# Designing a Minibinder for the TATA-Box-Binding Protein

The binder covers a broad sheet of strands on the TATA-box-binding protein from Pentapetalae, along with the loops that border it. This surface mixes valines, leucines and exposed phenylalanines with polar residues, lysines and arginines.

Target sequence: MADQAPERSEPADEHHRPVPTIQNIVSTVNLDCKLDLPAIALRARNAEYNPKRFAAVVLRIREPKTTALLFASGKVVCTGAKSEHHSRLSARKFARIVQKLGFPAKFEDFKIQNIVASCDVKFPIRLESMAYSKQGGAFASYDPELFPGMIYRMQQPKMVLLIFVSGKVVLTGAKVREETYRAFENIYPVLTQFRKTPTRPLWIRDAAASDQEDQEKRLQEASPPYSPSISAI

The binder has 87 residues and four helices, with a loop between helices 3 and 4 that lies across the sheet.

Starting sequence: EYDIEPIMVFLSEKTQKEMKKAFEEFQEVMSDPSASEEEREKAIDEFIKVILKLSQEVPVGTYDGGPFAGLDLAELVLLVADYLLSQ

The two are predicted to dock like this:
Amino acid sequence: MADQAPERSEPADEHHRPVPTIQNIVSTVNLDCKLDLPAIALRARNAEYNPKRFAAVVLRIREPKTTALLFASGKVVCTGAKSEHHSRLSARKFARIVQKLGFPAKFEDFKIQNIVASCDVKFPIRLESMAYSKQGGAFASYDPELFPGMIYRMQQPKMVLLIFVSGKVVLTGAKVREETYRAFENIYPVLTQFRKTPTRPLWIRDAAASDQEDQEKRLQEASPPYSPSISAI
Amino acid sequence: EYDIEPIMVFLSEKTQKEMKKAFEEFQEVMSDPSASEEEREKAIDEFIKVILKLSQEVPVGTYDGGPFAGLDLAELVLLVADYLLSQ
Repeated sequence: MADQAPERSEPADEHHRPVPTIQNIVSTVNLDCKLDLPAIALRARNAEYNPKRFAAVVLRIREPKTTALLFASGKVVCTGAKSEHHSRLSARKFARIVQKLGFPAKFEDFKIQNIVASCDVKFPIRLESMAYSKQGGAFASYDPELFPGMIYRMQQPKMVLLIFVSGKVVLTGAKVREETYRAFENIYPVLTQFRKTPTRPLWIRDAAASDQEDQEKRLQEASPPYSPSISAI
Repeated sequence: EYDIEPIMVFLSEKTQKEMKKAFEEFQEVMSDPSASEEEREKAIDEFIKVILKLSQEVPVGTYDGGPFAGLDLAELVLLVADYLLSQ
């Protein structure tokens, strides 16, 4: 009863509302020591360093499969982990690599900075209708010539959602996973409201002028919009 | 390999100007042998803020079939910096 996302959503078929899956975590940590980046680049086998393009050392490890950006100040940006535990674990492994190279690395102020997640609602969505609606229009940008998905800038929690005709959703901008889950719970009823449905007989359509362009004349799903520079699902 | 145009959709003109300034200052300070330690640390901190903002606005590192599949944050930073610094 105290739930502030109170619009009842229709349950998905079989009563299984999908739950977002974390795909990428970005974190930071301070090693609290100066790093000699040229020396690290010469001595570490897995280092990339092109200071005229990028004045940081790029390190990669395989387990967890992750990437670190090492800066001369001892600041580290870690990315690629699929859980908070793996993000911290990989950051500690990078700190250990730096320690083995002879730097007195500590492990200060580890912080999750961004969580990227995805979810598939498993139904197609009328994005154009959603973009012109009261529920979506103020927060959404949808220009399929530029980007095949809708860019929805949610305010509470402050998140960016990418919503595709296929029902695939990408959620980014969270610092804790509960923000990701809350954002999805907030958007799910709206997505359900704009679900593409099978074509209805024409005499029913005249009562819903905003839906007259619903192209569900056949049971075939609509193909997702073309994604020229992105493998969208 | 990655088309920059869809990536730039996520970045407002204001954000692009702020990022360009931060990239220019980072490159200038880090290439200057006379820059003080304090100047270098400040430039690094401002550059990290840009990296984090990019990560929050451009969702890289998704699973197979997501937008920007196969693009990680390091690659994103390089693509955006190369583009903005060439403008």

All structures here are computer models, and the effects on binding are predicted from them rather than measured. Each design is made from, and compared with, the best sequence so far, called the template.

## 1. E41D and Q56R

In binder helix 3, Glu41 forms a salt bridge with target Lys34, while Gln56 hydrogen-bonds to the backbone of target Gln113 and rests against Asn114 and Gly173. Against the target, E41D with Q56R makes for a far better predicted binder, which becomes the template.

Asp41 keeps the salt bridge. Arg56 keeps the glutamine's contacts and adds a backbone hydrogen bond with target Thr172, despite the like charge of target Lys175 nearby. In the binder's loop, Pro59 now reaches target Val116, and Tyr63 reaches target Val170. A better-seated loop may explain the gain, but neither substitution can be credited alone.

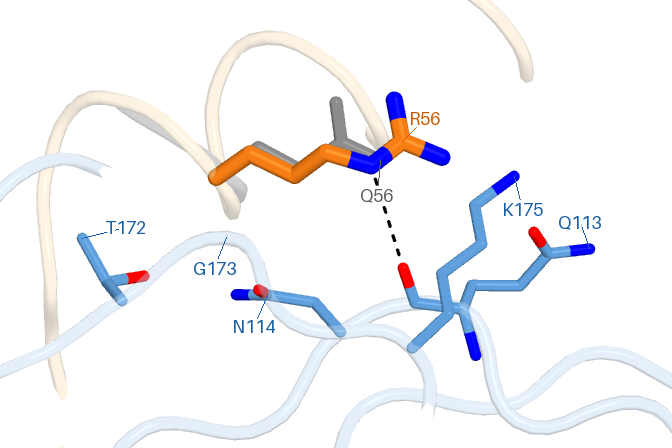
Q56R, with the old side chain gray, the new one orange, and target Gln113, Asn114, Thr172, Gly173 and Lys175 blue. The close-ups each come from a single predicted structure, whose polar contacts are dashed; the discussion ignores those that don't recur across predictions.

## 2. P67V

Pro67, in the binder's loop, lies on target Leu162, Phe164 and Val170. Put simply, P67V is predicted to make this binder stick far less tightly.

Val67 touches target Phe147 and Phe164, and binder Tyr63 loses its contacts with target Ser118, Lys168 and Val170. Proline's ring restricts the backbone, so it probably holds this whole stretch in shape.

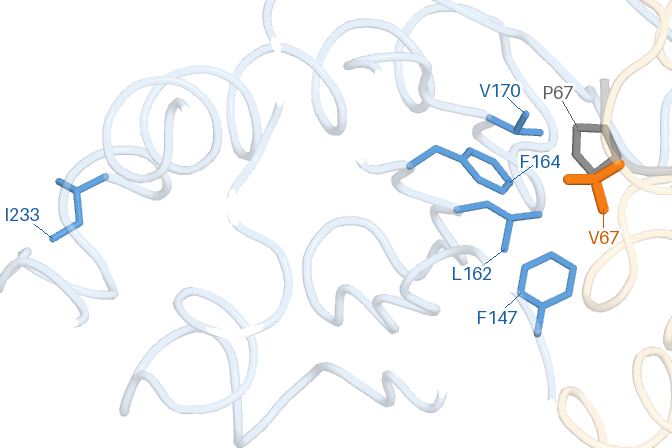
P67V beside target Phe147, Leu162, Phe164 and Val170.

## 3. L52Y and R56N

In helix 3, binder Leu52 touches target Thr28 and Gln113, while binder Arg56 engages Gln113, Asn114, Thr172 and Gly173. As for L52Y with R56N, the modelled binder ends up binding far worse.

The design has no reliable placement on the target, so contacts cannot explain the result or separate the two substitutions.

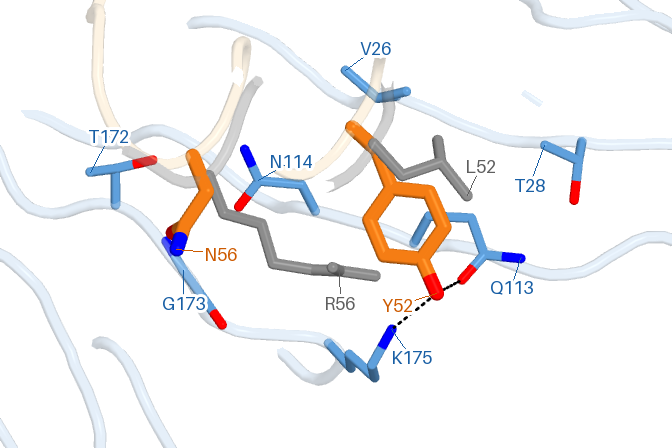
L52Y and R56N near target Thr28, Gln113, Asn114 and Thr172.

## 4. F68V

Phe68 in the binder's loop rests against target Phe147. The F68V substitution severely compromises predicted affinity.

Val68 makes no lasting contact. Binder Thr62 and Tyr63 find new partners, but Tyr63 leaves target Ser118, and Pro67 leaves target Leu162 and Phe164. Valine seems too short to replace an aromatic contact that steadies the loop.

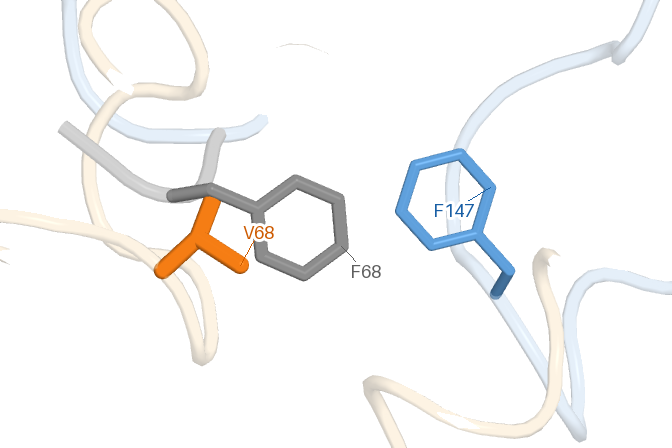
F68V beside target Phe147.

## 5. L52F and Y63F

Binder Leu52 meets target Thr28 and Gln113, and binder Tyr63 covers target Ser118, Lys168 and Val170. Where L52F and Y63F are made, computed affinity falls steeply.

The binding position is uncertain. Both designs with a ring at position 52 fare poorly, hinting at limited room, but each carries a second change, here the loss of tyrosine's hydroxyl.

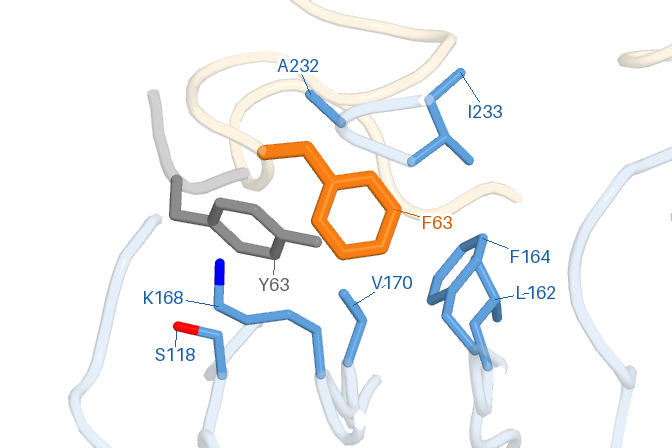
Y63F laid onto the template's pose, near target Ser118, Lys168 and Val170.

## 6. Q27M and E37A

Gln27 in binder helix 2 hydrogen-bonds to the backbone of target Lys52, and Glu37 in helix 3 grazes target Lys34. With Q27M and E37A, the binder's predicted hold loosens greatly.

Met27 leans on target Arg53 without that hydrogen bond, and Ala37 has no regular partner. The binder's loop also loses some packing. Either the missing bond or the missing negative charge could be responsible.

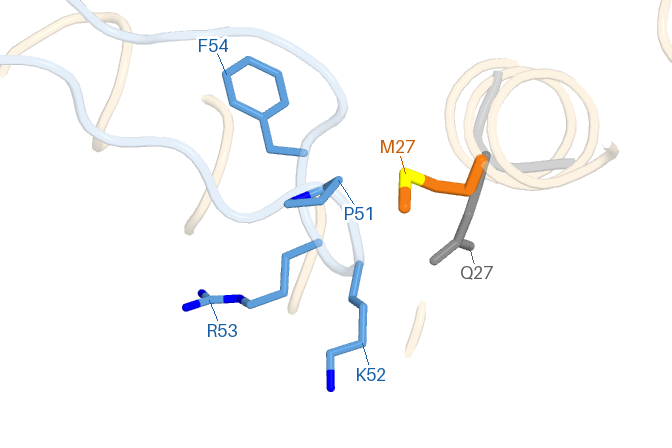
Q27M beside target Pro51, Lys52, Arg53 and Phe54.

## 7. S55T

Ser55, late in binder helix 3, makes a backbone hydrogen bond with target Asn114. Against the target, S55T is expected to make for a far worse binder.

Thr55 keeps that bond, adds one with target Thr172 and touches target Val26. However, binder Leu73 moves from Val26 to target Leu69, and Pro67 trades target Leu162 and Val170 for Phe147. One extra methyl group apparently disturbs more useful packing than it supplies.

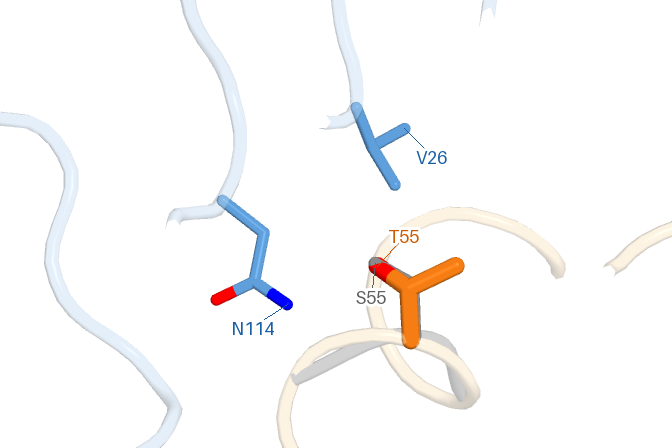
S55T beside target Val26 and Asn114.

## 8. S55F

The same binder serine, bonded to target Asn114, now becomes a large aromatic residue. Put simply, S55F makes the modelled binder stick much less tightly.

Phe55 retains the backbone bond and reaches target Val26, but binder Val9, Pro59 and Tyr63 lose target Leu146, Val116 and Val170, respectively. Together with S55T, this suggests that added bulk here unseats other parts of the binder.

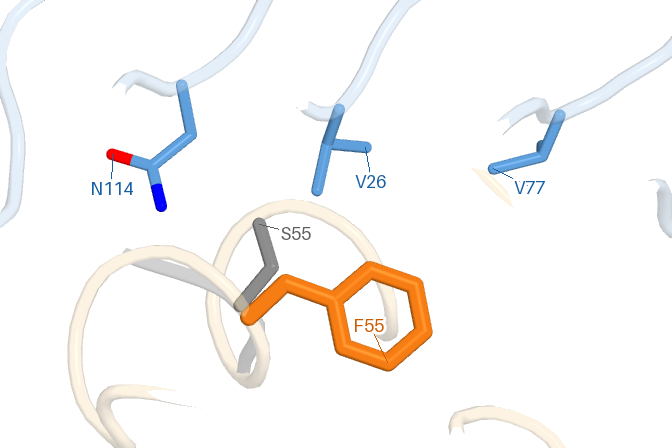
S55F near target Val26, Val77 and Asn114.

## 9. Y63D and L73N

Binder Tyr63 lies over target Ser118, Lys168 and Val170, while Leu73 in helix 4 touches target Val26 and Thr79. As for Y63D with L73N, the binder ends up binding far worse in the prediction.

Asp63 instead forms a salt bridge with target Lys82. Asn73 hydrogen-bonds to target Asn24 and keeps Thr79 but loses Val26. Polar groups must shed water to pair up, so these bonds probably cannot repay the lost hydrophobic packing.

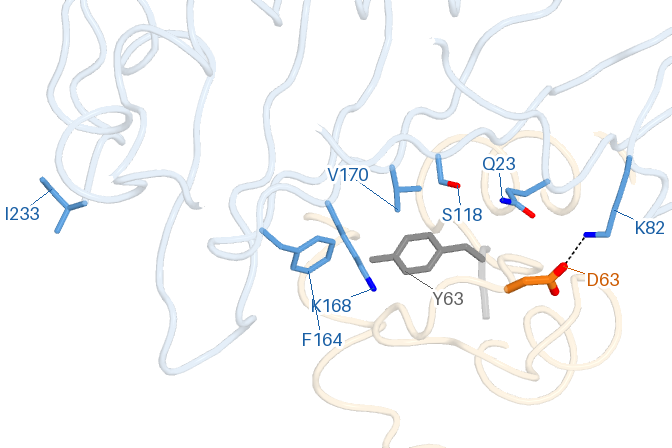
Y63D with target Lys82, Ser118, Lys168 and Val170.

## 10. F26Y and A74I

Phe26 in binder helix 2 contacts target Ala55 and Phe71, and Ala74 in helix 4 contacts target Val58. The F26Y and A74I pair compromises predicted affinity.

Tyr26 keeps both partners and hydrogen-bonds to the Ala55 backbone, while Ile74 spreads over target Phe54, Val58 and Leu69. Elsewhere, binder Ile44 loses target Ala72, and Tyr63 loses target Val170. The added bulk may shift the binder, though the contacts give no clear explanation.

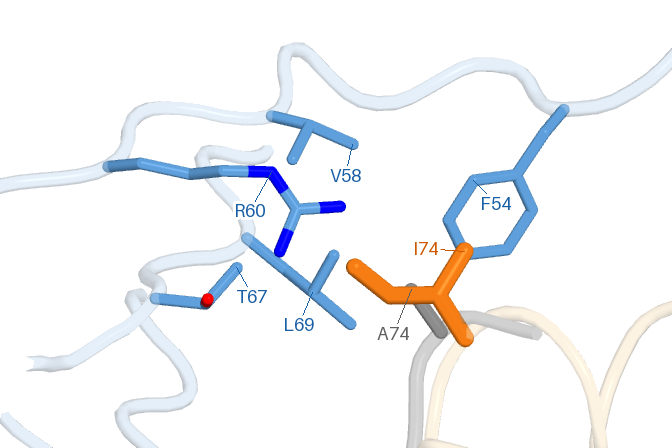
A74I among target Phe54, Val58, Arg60, Thr67 and Leu69.

## 11. E37K and E57W

At opposite ends of binder helix 3, Glu37 and Glu57 only brush target Lys34 and Val160, respectively. Where E37K and E57W are made, expected affinity drops sharply.

No dependable bound arrangement emerges. Lys37 might repel target Lys34, or tryptophan might be too large, but both ideas are conjecture.

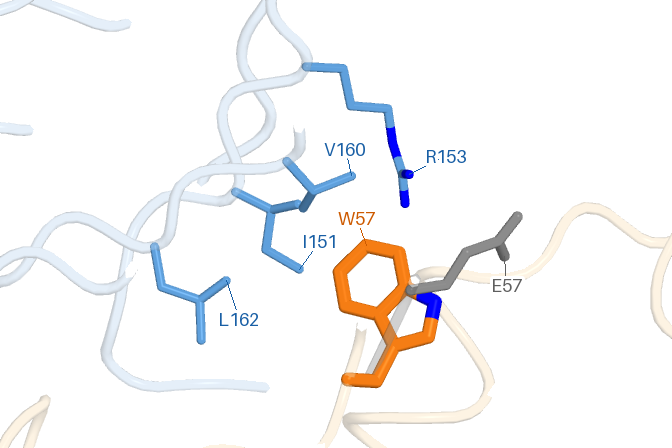
E57W laid onto the template's pose, near target Ile151, Arg153, Val160 and Leu162.

## 12. P67L and V77L

Binder Pro67 sits on target Leu162, Phe164 and Val170, and binder Val77 in helix 4 touches target Phe54. With P67L and V77L, the computed hold on the target loosens greatly.

Leu77 still meets Phe54. Leu67, however, abandons all of proline's partners for target Phe147, which binder Phe68 no longer touches. The resemblance to P67V points to the lost proline, although V77L may contribute.

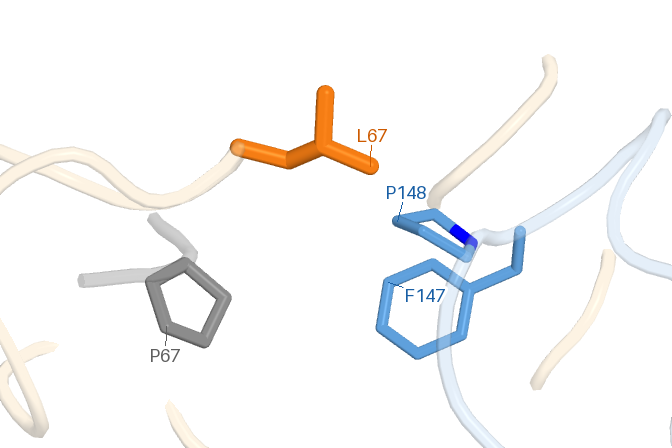
P67L near target Phe147 and Pro148, with the template laid onto the new pose.

## 13. D82Q

Asp82 in binder helix 4 forms a salt bridge with target Arg53. Against the target, D82Q makes for a far worse predicted binder.

The variant cannot be placed with confidence. Glutamine can hydrogen-bond but carries no charge, so losing the attraction to Arg53 is a plausible cause.

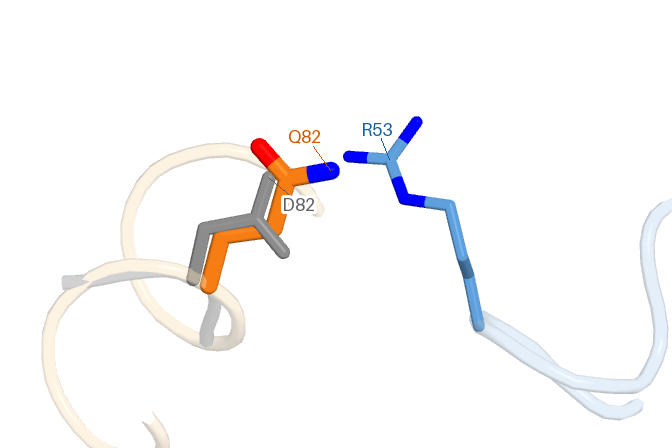
D82Q laid onto the template's pose, beside target Arg53.

## 14. E37D

Binder Glu37 makes only glancing contact with target Lys34. Put simply, E37D is predicted to make this binder stick more tightly, and it joins E41D and Q56R in the template.

Asp37 touches Lys34 just as lightly, so contacts do not explain the gain. Aspartate keeps the charge and may suit the start of a helix.

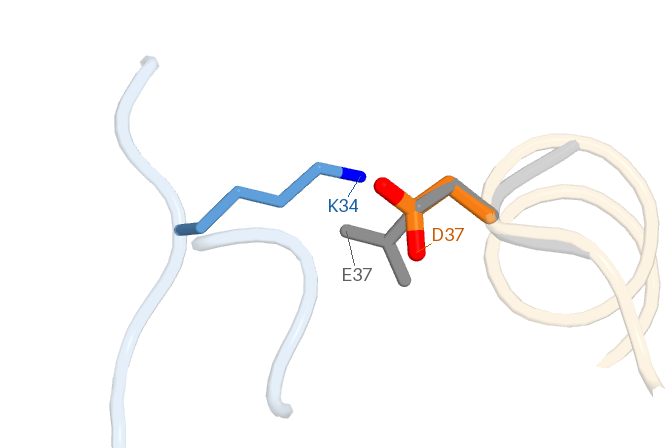
E37D beside target Lys34.

## 15. D82Y

In the new template, binder Asp82 still pairs with target Arg53. As for D82Y, the modelled binder ends up binding far worse.

Its position on the target is unresolved. Two quite different neutral replacements now give the same result, strengthening the inference that the negative charge matters.

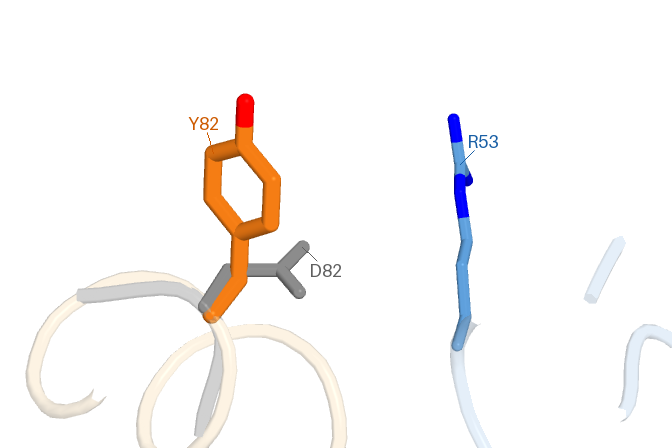
D82Y beside target Arg53.

## 16. I48T and R56N

In helix 3, binder Ile48 nestles against target Phe71, Lys75 and Val77, while binder Arg56 meets Asn114, Thr172 and Gly173. The I48T and R56N pair severely compromises computed affinity.

There is no trustworthy complex to inspect. Threonine would put a hydroxyl into a largely hydrophobic patch, and asparagine has less reach than arginine, but neither effect is isolated.

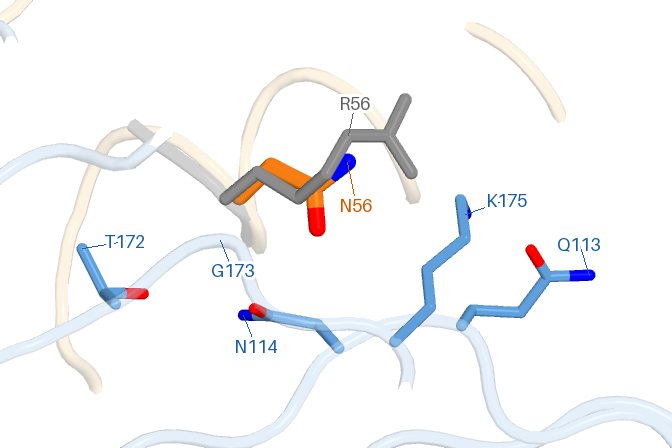
R56N near target Gln113, Asn114, Thr172, Gly173 and Lys175.

## 17. G70M

Gly70, in the binder's loop, has no consistent contact with the target. Where G70M is made, predicted affinity falls a long way.

Met70 finds no steady partner either, and binder Thr62 loses target Val170. Glycine permits backbone angles that other residues resist, and the loop may depend on them.

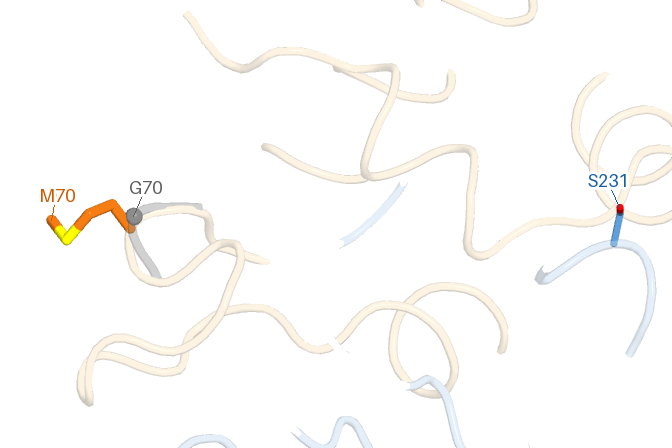
G70M with target Ser231.

## 18. F26L

Binder Phe26 rests on target Ala55 and Phe71. With F26L, the binder's modelled hold on the target loosens.

Leu26 keeps Ala55 but no longer reaches Phe71. Binder Arg56 regains its hydrogen bond to the backbone of target Gln113, which apparently does not make up for the lost aromatic contact.

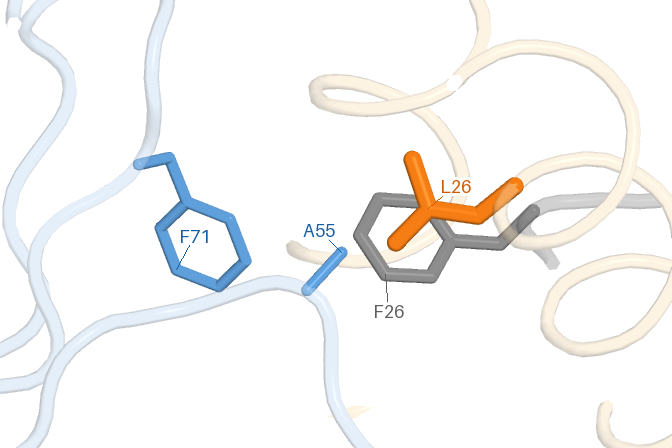
F26L beside target Ala55 and Phe71.

## What this target wants from a binder

The best of the series is design 14, carrying E37D, E41D and Q56R. It is predicted to bind far better than the starting sequence, and its interface is modelled with confidence.

Final sequence: EYDIEPIMVFLSEKTQKEMKKAFEEFQEVMSDPSASDEERDKAIDEFIKVILKLSREVPVGTYDGGPFAGLDLAELVLLVADYLLSQ

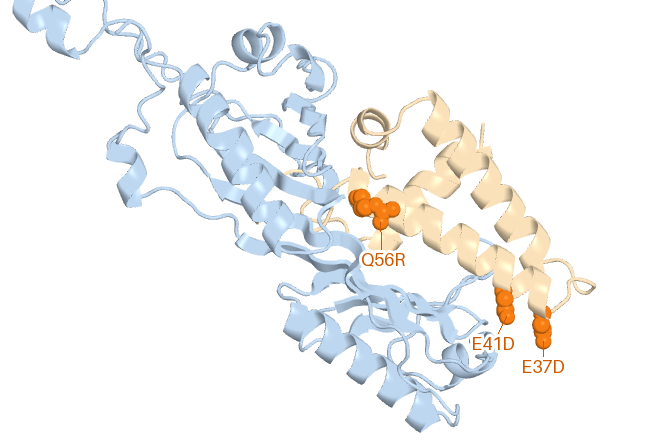
The final complex, with the target pale blue, the binder pale orange, and the side chains of E37D, E41D and Q56R as orange spheres.

The predictions favor hydrophobic cover for the target's exposed phenylalanines. Binder Phe10 and Phe68 meet target Phe147; binder Phe26, Ile44, Phe47, Ile48 and Ile51 surround target Phe71; and binder Phe47, Val77 and Leu78 cover target Phe54. At positions 26 and 68, phenylalanine does better than the smaller aliphatic residues tried.

Around this packing, they favor acidic side chains facing the target's positive charges. Binder Asp41, Asp45, Asp72 and Asp82 pair with target Lys34, Lys75, Arg60 and Arg53, respectively. Aspartate is also preferred at position 37, and Arg56 is favored in combination with Asp41.

Finally, they favor keeping the loop seated on the sheet, with a small Ser55 just before it and Tyr63, Pro67 and Gly70 within it. The changes to avoid are enlarging position 55, replacing Pro67 or Gly70, and removing the charge at position 82. A new local contact is a poor guide to predicted binding when established packing is lost elsewhere.